Researcher: How does a nanobody grip a site that mixes exposed loop backbone, charged side chains and hydrophobic ones? The target is the periplasmic component of an ABC-type dipeptide transport system from Celeribacter.

Target sequence: MLGKVQNGLKHCMKTFRRTEDGSMSVEAVMVMPLVLSGLMLSYGWFSAFEAKARANKAAYTISDYVTRQTEAITPEFIEGLGDIYRFLNHENNVSLRVSSVRWSTADNDNGEYKLVWSSATGNYAALESADVLDIQHRLPILTDGGEVVVVETERPWAAPFNVGLGEIAFTDFVTTTPRFASQVTYDDGTGGAQQTDTEDQEVEEEWDGSYSSGGSRRGSHNR

Starting nanobody: QLQLVETGGGLVKPGGSLRLSCVVSGFTISNHNMAWVRQAPGKELEWVSSIYSRSGDTYYEDSVKGRFTISTDNAKNTLYLQMSSLKPEDTAVYYCARLRTLLGDYILDHWGQGTQVTVSS

Co-folded model of the target and the binder:
């Protein structure tokens, strides 16, 4: 009696183990989507970080290149910087703006930042003199007559699949002092409109367009 | 002296169409980005559409996508918003604005006075 029950139990255990072997196959099928999903999410987030780091490095590379210039910057040079930024990021739809800002006590004994020049490509427009008030908190402390080069970049990015990041734009704001000359100058080809008399007016307009909206395509990147 | 003047608003029945115009003076529209924003009664301002002059790219808020079309006429220095399949929810004052990016943020530095659009049976 007991031996037959024990043999029946062993047979049930063997049957159950074969079912568990099938369960192991079912468990593998259930685990594979989780593992693949985890790998895809990790790839998405790593890809975003890599794109952000690349955009940042590209912006500093451009800033360093601009600050080494001893001859006047031209609109063609700015378009060339846009091409370099596209190449470094592997992205065609980018925007770039280069501006020079001076600290001056000429009109205010307490000092103020003044826009010397600004030029842009892509969907950015050049800065106007009033814009300096909105960016001055990002500018370094300068001595009287000191100048800083401001490089602003935008690189749109979208995840290859849904990882919770959506569509974003990586932006950079880089300030660097001129390295070899006392200032980096700009020549728009109009005969020397690169000095103080343009600071109180609009920066010479590079009608290069302006920038992205906060619309459905770009709702997450810069608000 | 910058000036933006919106026209073309009015009363329209649901499902109707309307074309808003924004005549710009003081700057060249083809060299700047432009946007339409709206404010429904008792609500906050809402971005509707943008156009990027350099690339010609257009962007739309999800609720108006496929119904509204933004465009420019550079010869007339005029921005347009063609609205079709209008819904009562589209009732608002529509503003034309110049769109700029500053510190990674979108700003609207110059606005028109707005034009009223009312969609009502």
């Amino acid at each position: 009696m007991l031996g037959k029950v024990q043999n029946g139990l062993k047979h049930c255990m063997k049957t159950f183990r074969r079912t568990e072997d099938g369960s192991m196959s079912v468990e593998a099928v259930m685990v594979m989507p989780l593992v693949l999903s985890g790998l895809m999410l990790s790839y998405g987030w790593f890809s975003a970080f890599e794109a952000k780091a690349r955009a940042n490095k590209a912006a500093y590379t451009i800033s360093d290149y601009v600050t080494r210039q001893t001859e006047a910057i031209t609109p063609e040079f700015i378009e060339g910087l846009g091409d370099i930024y596209r190449f470094l990021n592997h992205e065609n739809n980018v925007s770039l703006r280069v501006s020079s800002v001076r600290w001056s006590t000429a009109d205010n004994d307490n000092g103020e930042y003044k826009l010397v020049w600004s030029s842009a490509t892509g969907n950015y427009a050049a800065l106007e003199s009033a814009d300096v008030l909105d960016i001055q908190h990002r500018l370094p402390i300068l001595t009287d007559g000191g100048e800083v080069v401001v490089v602003e970049t935008e690189r749109p990015w979208a995840a290859p699949f849904n990882v919770g990041l959506g569509e974003i734009a990586f932006t950079d704001f880089v300030t660097t002092t001129p390295r070899f000359a006392s200032q980096v100058t700009y020549d728009d080809g109009t005969g020397g409109a690169q000095q103080t008399d343009t600071e109180d007016q609009e920066v010479e307009e590079e009608w290069d367009g302006s920038y992205s909206s906060g619309g459905s395509r770009r709702g997450s990147h810069n608000r | 002296q910058l000036q933006l003047v919106e026209t073309g608003g009015g009363l329209v029945k649901p499902g109707g169409s309307l074309r808003l115009s924004c005549v710009v003076s003081g700057f060249t529209i083809s060299n700047h980005n432009m946007a339409w924003v709206r404010q429904a009664p008792g609500k906050e301002l809402e971005w509707v559409s943008s156009i990027y002059s350099r690339s010609g790219d257009t962007y739309y808020e999800d609720s108006v996508k496929g119904r509204f079309t933004i465009s420019t006429d550079n010869a007339k220095n005029t921005l347009y918003l063609q609205m079709s399949s209008l819904k009562p929810e589209d009732t608002a004052v529509y503003y034309c604005a110049r769109l700029r990016t500053l510190l990674g943020d979108y700003i609207l530095d110059h606005w028109g006075q707005g034009t009223q659009v009312t969609v009502s049976s």

Modeller: Each contact has to repay the cost of displacing water. All structures and effects here are computed by comparing predicted interfaces, and none is measured. Numbering is sequential along each chain and follows no antibody scheme.

Researcher: In the binder's CDR2, Arg54 forms a salt bridge with target Glu79, rests against Thr121 and Gly122, and hydrogen-bonds to the Gly122 backbone. What does R54G do?

Modeller: Predicted affinity is about unchanged, so the starting design remains the incumbent, our best so far. Glycine only grazes target Gly122, but the binder shifts, and its His32 and Tyr59 gain hydrogen bonds to target Glu128 and Asn93, respectively. These may offset the lost contacts.

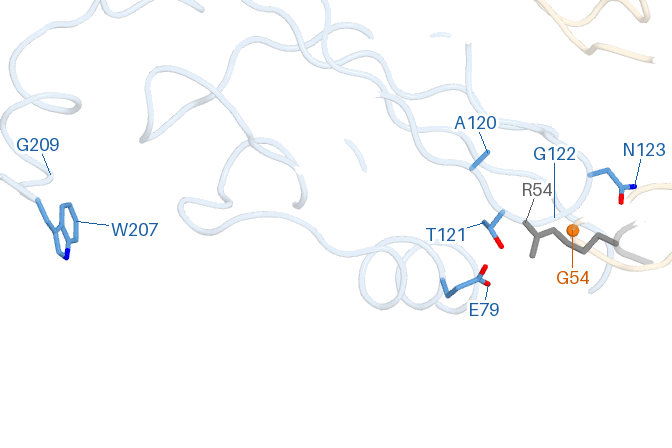
R54G near target Glu79, Thr121 and Gly122, with the old side chain gray, the new one orange and target residues blue. Only one of the repeated predictions is pictured each time, with dashes for its possible hydrogen bonds; the text goes by what most predictions agree on, which may be fewer bonds.

Researcher: Gly104, in CDR3, just brushes target Thr171. How does G104L fare?

Modeller: It is expected to be a much weaker binder, and no reliable placement emerges. Leucine may not fit, or the loop may need a backbone shape that glycine adopts more easily.

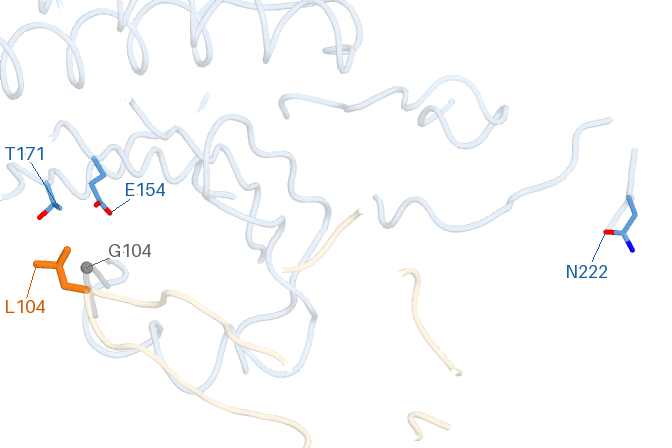
G104L with target Glu154 and Thr171.

Researcher: CDR3's Arg98 makes a salt bridge with target Glu128. What about R98Y?

Modeller: Predicted affinity decreases sharply. The binding arrangement becomes uncertain, but tyrosine cannot supply a positive charge for that glutamate, which is a plausible cause.

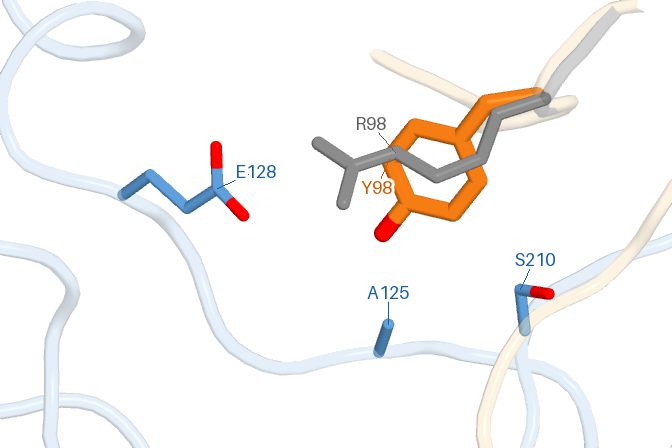
R98Y laid onto the earlier design's pose, beside target Ala125 and Glu128.

Researcher: Nearby, binder Arg100 pairs with target Glu128 and Asp131, lies against Glu128, hydrogen-bonds to the Ala126 backbone and sits near the like-charged Arg97. What follows from R100I?

Modeller: A large predicted loss, with no dependable pose. Isoleucine removes the possible repulsion, but it probably leaves the acidic groups and backbone facing a side chain that cannot bond to them.

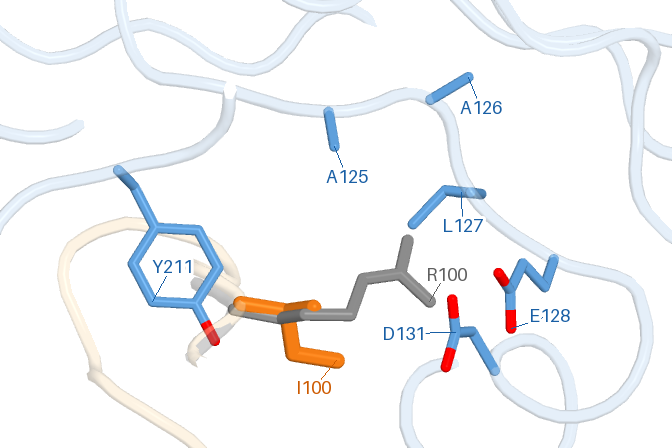
R100I superimposed on the earlier design's pose, with target Ala126, Glu128 and Asp131.

Researcher: Back at binder Arg98, the partner of target Glu128, what does R98N give?

Modeller: This substitution is predicted to weaken binding greatly, leaving the complex poorly defined. Since neither a large aromatic nor a small amide replaces arginine, its charge and reach probably matter.

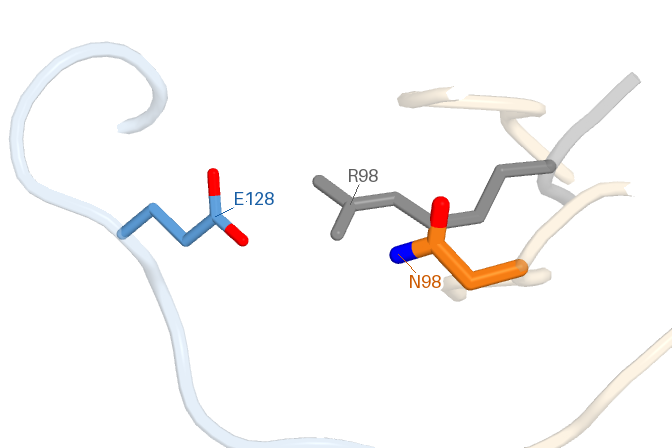
R98N with target Glu128.

Researcher: Binder Arg54 still contacts target Glu79, Thr121 and Gly122. How does R54N compare?

Modeller: Predicted affinity increases, and this variant becomes the incumbent. Asn54 hydrogen-bonds to the backbone of target Ala120 and Tyr124 and rests on Thr121. In the shifted pose, binder His32 bonds to target Glu128, binder Tyr59 to target Asn123, and binder Ser55 settles against target Gly122. The short amide may let CDR2 sit more snugly along this loop.

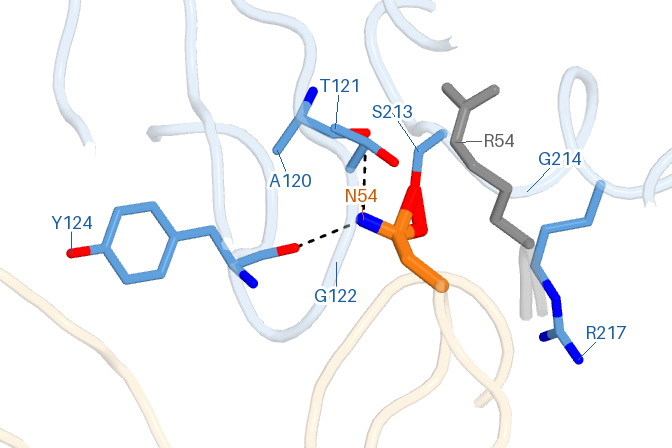
R54N among target Ala120, Thr121, Gly122 and Tyr124.

Researcher: Leu103 in CDR3 nestles against target Ile135 and Phe173. What happens with L103S?

Modeller: It is expected to reduce affinity substantially. Serine makes only glancing contact with target Arg97, Ile135, Arg138 and Glu152. It seems too small and polar to cover the hydrophobic patch.

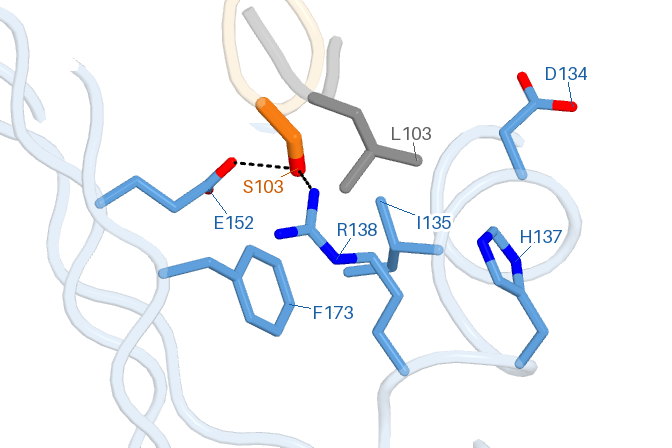
L103S with target Ile135, Arg138, Glu152 and Phe173.

Researcher: The incumbent's Asn54 bonds to the backbone of target Ala120 and Tyr124 and touches Thr121. What does N54Q, one methylene longer, do?

Modeller: That variant is expected to be a weaker binder. Glutamine merely skims target Ala120, Gly122 and Tyr124, and binder Tyr106 loses its packing against target Glu154. The extra length probably carries the amide out of position.

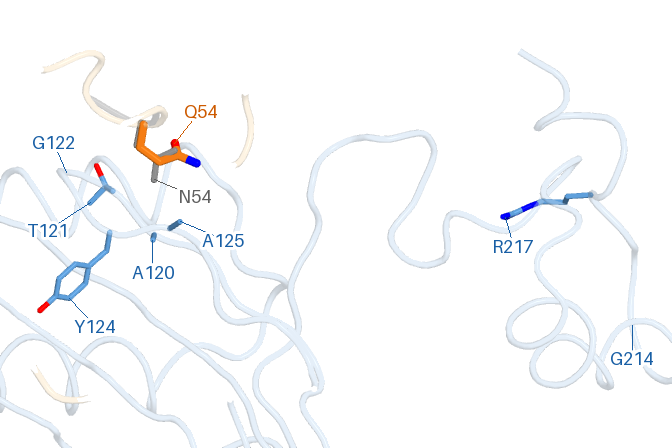
N54Q beside target Ala120, Gly122 and Tyr124.

Researcher: CDR2's Tyr52 lies against target Asn123. And Y52T?

Modeller: Predicted affinity decreases steeply, and the binder has no trustworthy placement. Threonine may be too short to replace the surface that the ring offers.

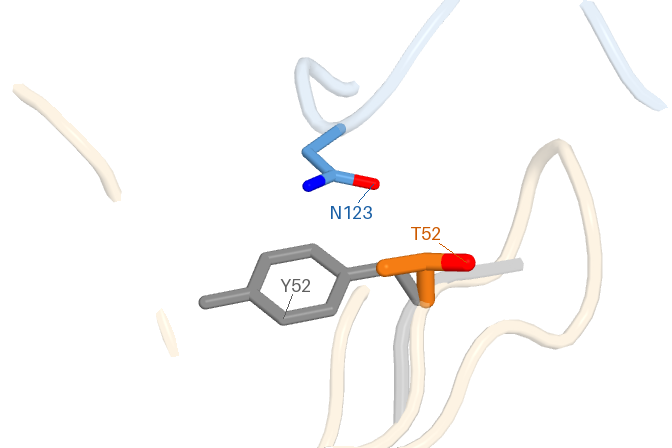
Y52T overlaid on the earlier design's pose, next to target Asn123.

Researcher: Returning to binder Leu103, against target Ile135 and Phe173, what about L103V?

Modeller: The predicted loss is large. Valine contacts target Ile135 and Arg138 but no longer Phe173. Taken with serine, this suggests that the position needs leucine's reach as well as its hydrophobic character.

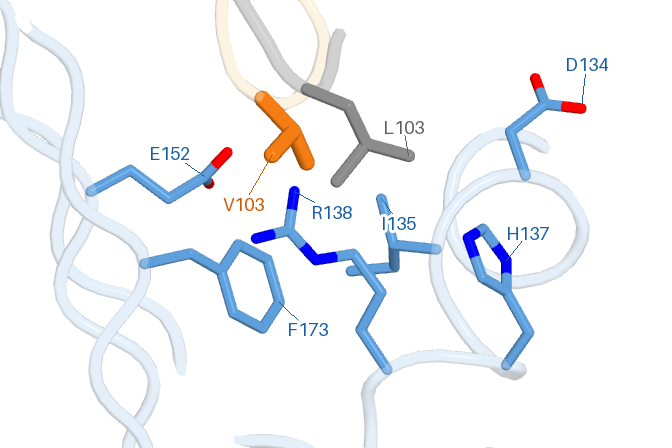
L103V with target Ile135, Arg138 and Phe173.

Researcher: In the incumbent, Arg100 bonds to the target's Ala126 backbone, leans on Glu128 and forms a salt bridge with Asp131. How does R100N do?

Modeller: Predicted affinity holds roughly level, so arginine stays. Asn100 hydrogen-bonds to target Asp131, and binder His32 gains packing against target Glu128. A polar partner for the aspartate may be enough, which would explain the contrast with isoleucine, although that substitution is made in the starting design.

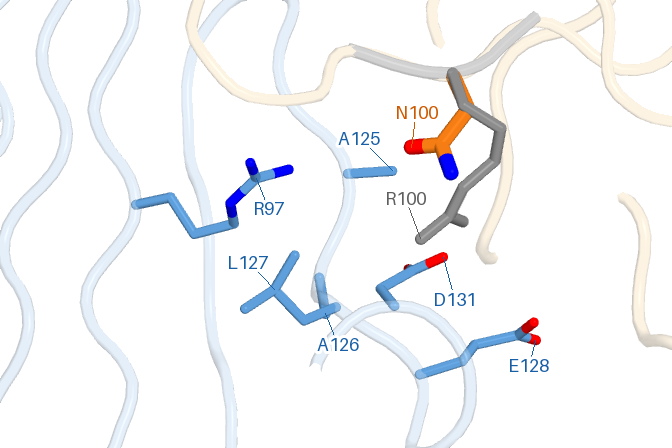
R100N near target Ala126, Glu128 and Asp131.

Researcher: In CDR1, Asn33 hydrogen-bonds to the backbone of target Asn123. What is the effect of N33Y?

Modeller: It is predicted to weaken binding severely. No clear pose is available to inspect, but the bulky ring plausibly breaks that bond and crowds the target loop.

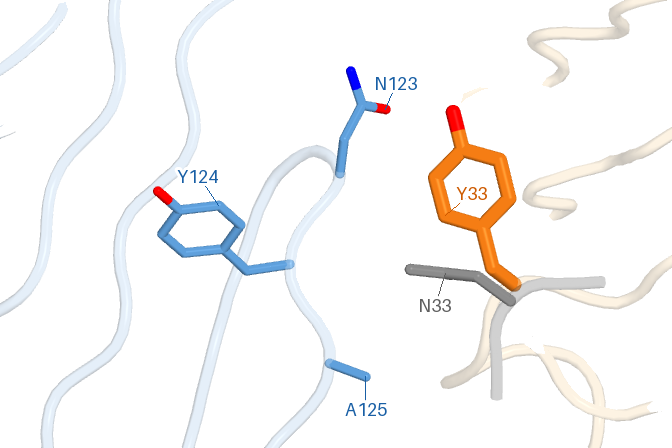
N33Y with target Asn123, Tyr124 and Ala125.

Researcher: CDR3's Tyr106 both touches and hydrogen-bonds to target Glu154. What does Y106R bring?

Modeller: A predicted gain, so it joins R54N in the incumbent. The pose adjusts, and Arg106 forms a salt bridge with that glutamate. A positive charge likely suits the carboxylate better than a neutral hydroxyl does.

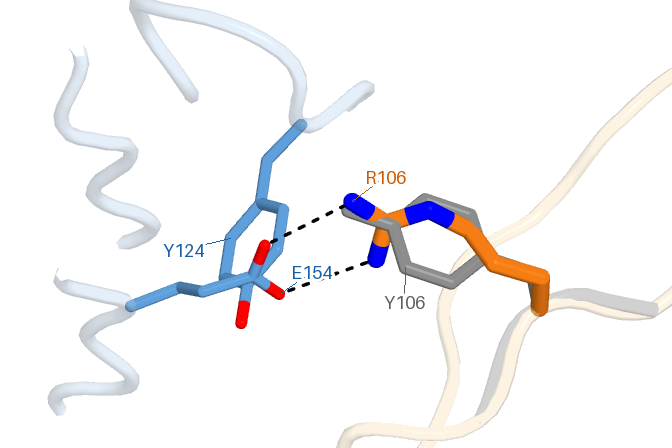
Y106R with target Tyr124 and Glu154.

Researcher: What if binder Tyr52, resting on target Asn123, takes the substitution Y52L?

Modeller: The result is expected to be a far weaker binder. Leucine still contacts that asparagine, but the pose moves, and binder Ser55 and Tyr59 lose their hydrogen bonds to it. Together with threonine, this suggests that the tyrosine ring helps hold its neighbours in register.

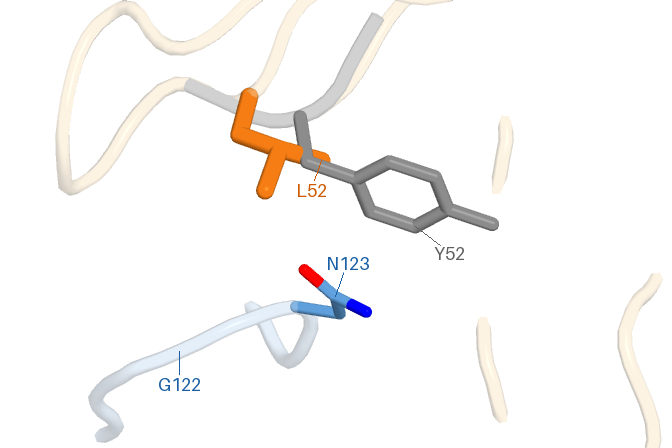
Y52L beside target Gly122 and Asn123.

Researcher: Ser55 in CDR2 hydrogen-bonds to target Asn123. How does S55L turn out?

Modeller: Predicted affinity decreases. Leucine finds no lasting contact with the target, and the binder shifts. Its Asn54 gains a bond to the target's Gly122 backbone, apparently too little to make up for losing serine's small, polar side chain.

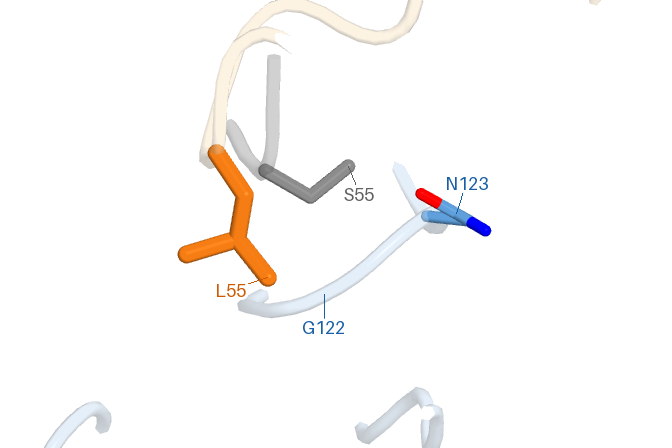
S55L near target Gly122 and Asn123.

Researcher: Asp57, also in CDR2, makes only faint contact with target Asn93 and Asn123. What about D57N?

Modeller: It is expected to enhance affinity and is carried forward with R54N/Y106R. Asn57 hydrogen-bonds to both target asparagines, and as the pose shifts, binder Ser55 gains a backbone-to-backbone bond with target Gly122. The likely reason is that an amide can donate as well as accept hydrogen bonds, and costs less to remove from water than a carboxylate.

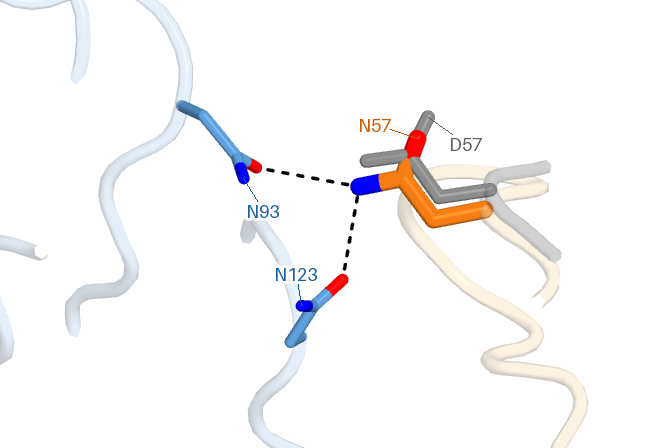
D57N with target Asn93 and Asn123.

Researcher: In this incumbent, Asn54 keeps its bonds to the backbone of target Ala120 and Tyr124 and its contact with Thr121. What does N54G do?

Modeller: Little change in affinity is predicted, and the incumbent stands. Glycine scarcely reaches target Gly122, and binder Arg100 loses its bond to the target's Ala126 backbone. The contacts don't explain this tolerance, which cautions against crediting the earlier predicted gain to asparagine's own bonds alone.

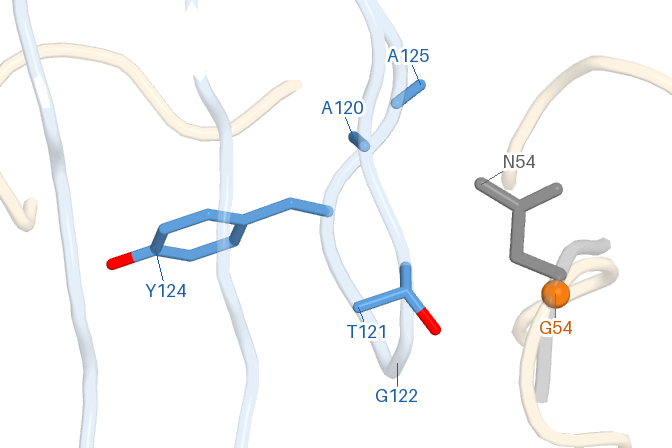
N54G among target Ala120, Thr121, Gly122 and Tyr124.

Researcher: Which design comes out best overall?

Modeller: The R54N/D57N/Y106R variant, which has a confidently modelled interface and is expected to be a much stronger binder than the starting nanobody.

Final sequence: QLQLVETGGGLVKPGGSLRLSCVVSGFTISNHNMAWVRQAPGKELEWVSSIYSNSGNTYYEDSVKGRFTISTDNAKNTLYLQMSSLKPEDTAVYYCARLRTLLGDRILDHWGQGTQVTVSS

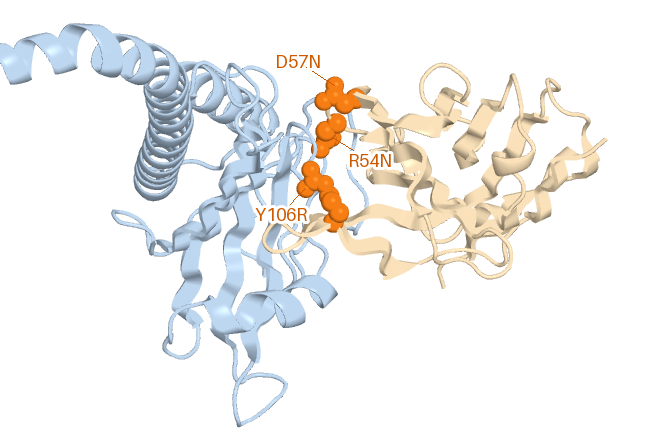
The whole final complex, with the target pale blue, the binder pale orange and the side chains that differ from the start as orange spheres.

Researcher: So what does this target want from a binder?

Modeller: Around the target loop from Ala120 to Tyr124, the predictions favor compact, neutral hydrogen-bonding side chains. Binder Asn33, Ser55 and Asn57 converge on target Asn123, joined by binder Tyr59 and the ring of Tyr52. At binder position 54, asparagine is preferred over arginine or glutamine, though glycine is tolerated.

In CDR3, they favor Arg98 facing target Glu128, Arg106 facing target Glu154, and arginine or asparagine at position 100 to meet target Asp131. Binder Leu103 supplies the hydrophobic reach to target Ile135 and Phe173.

They disfavor bulky replacements at binder positions 33, 55 and 104, losing the ring at 52, removing the charge at 98, a hydrophobic side chain at 100, and a shorter one at 103.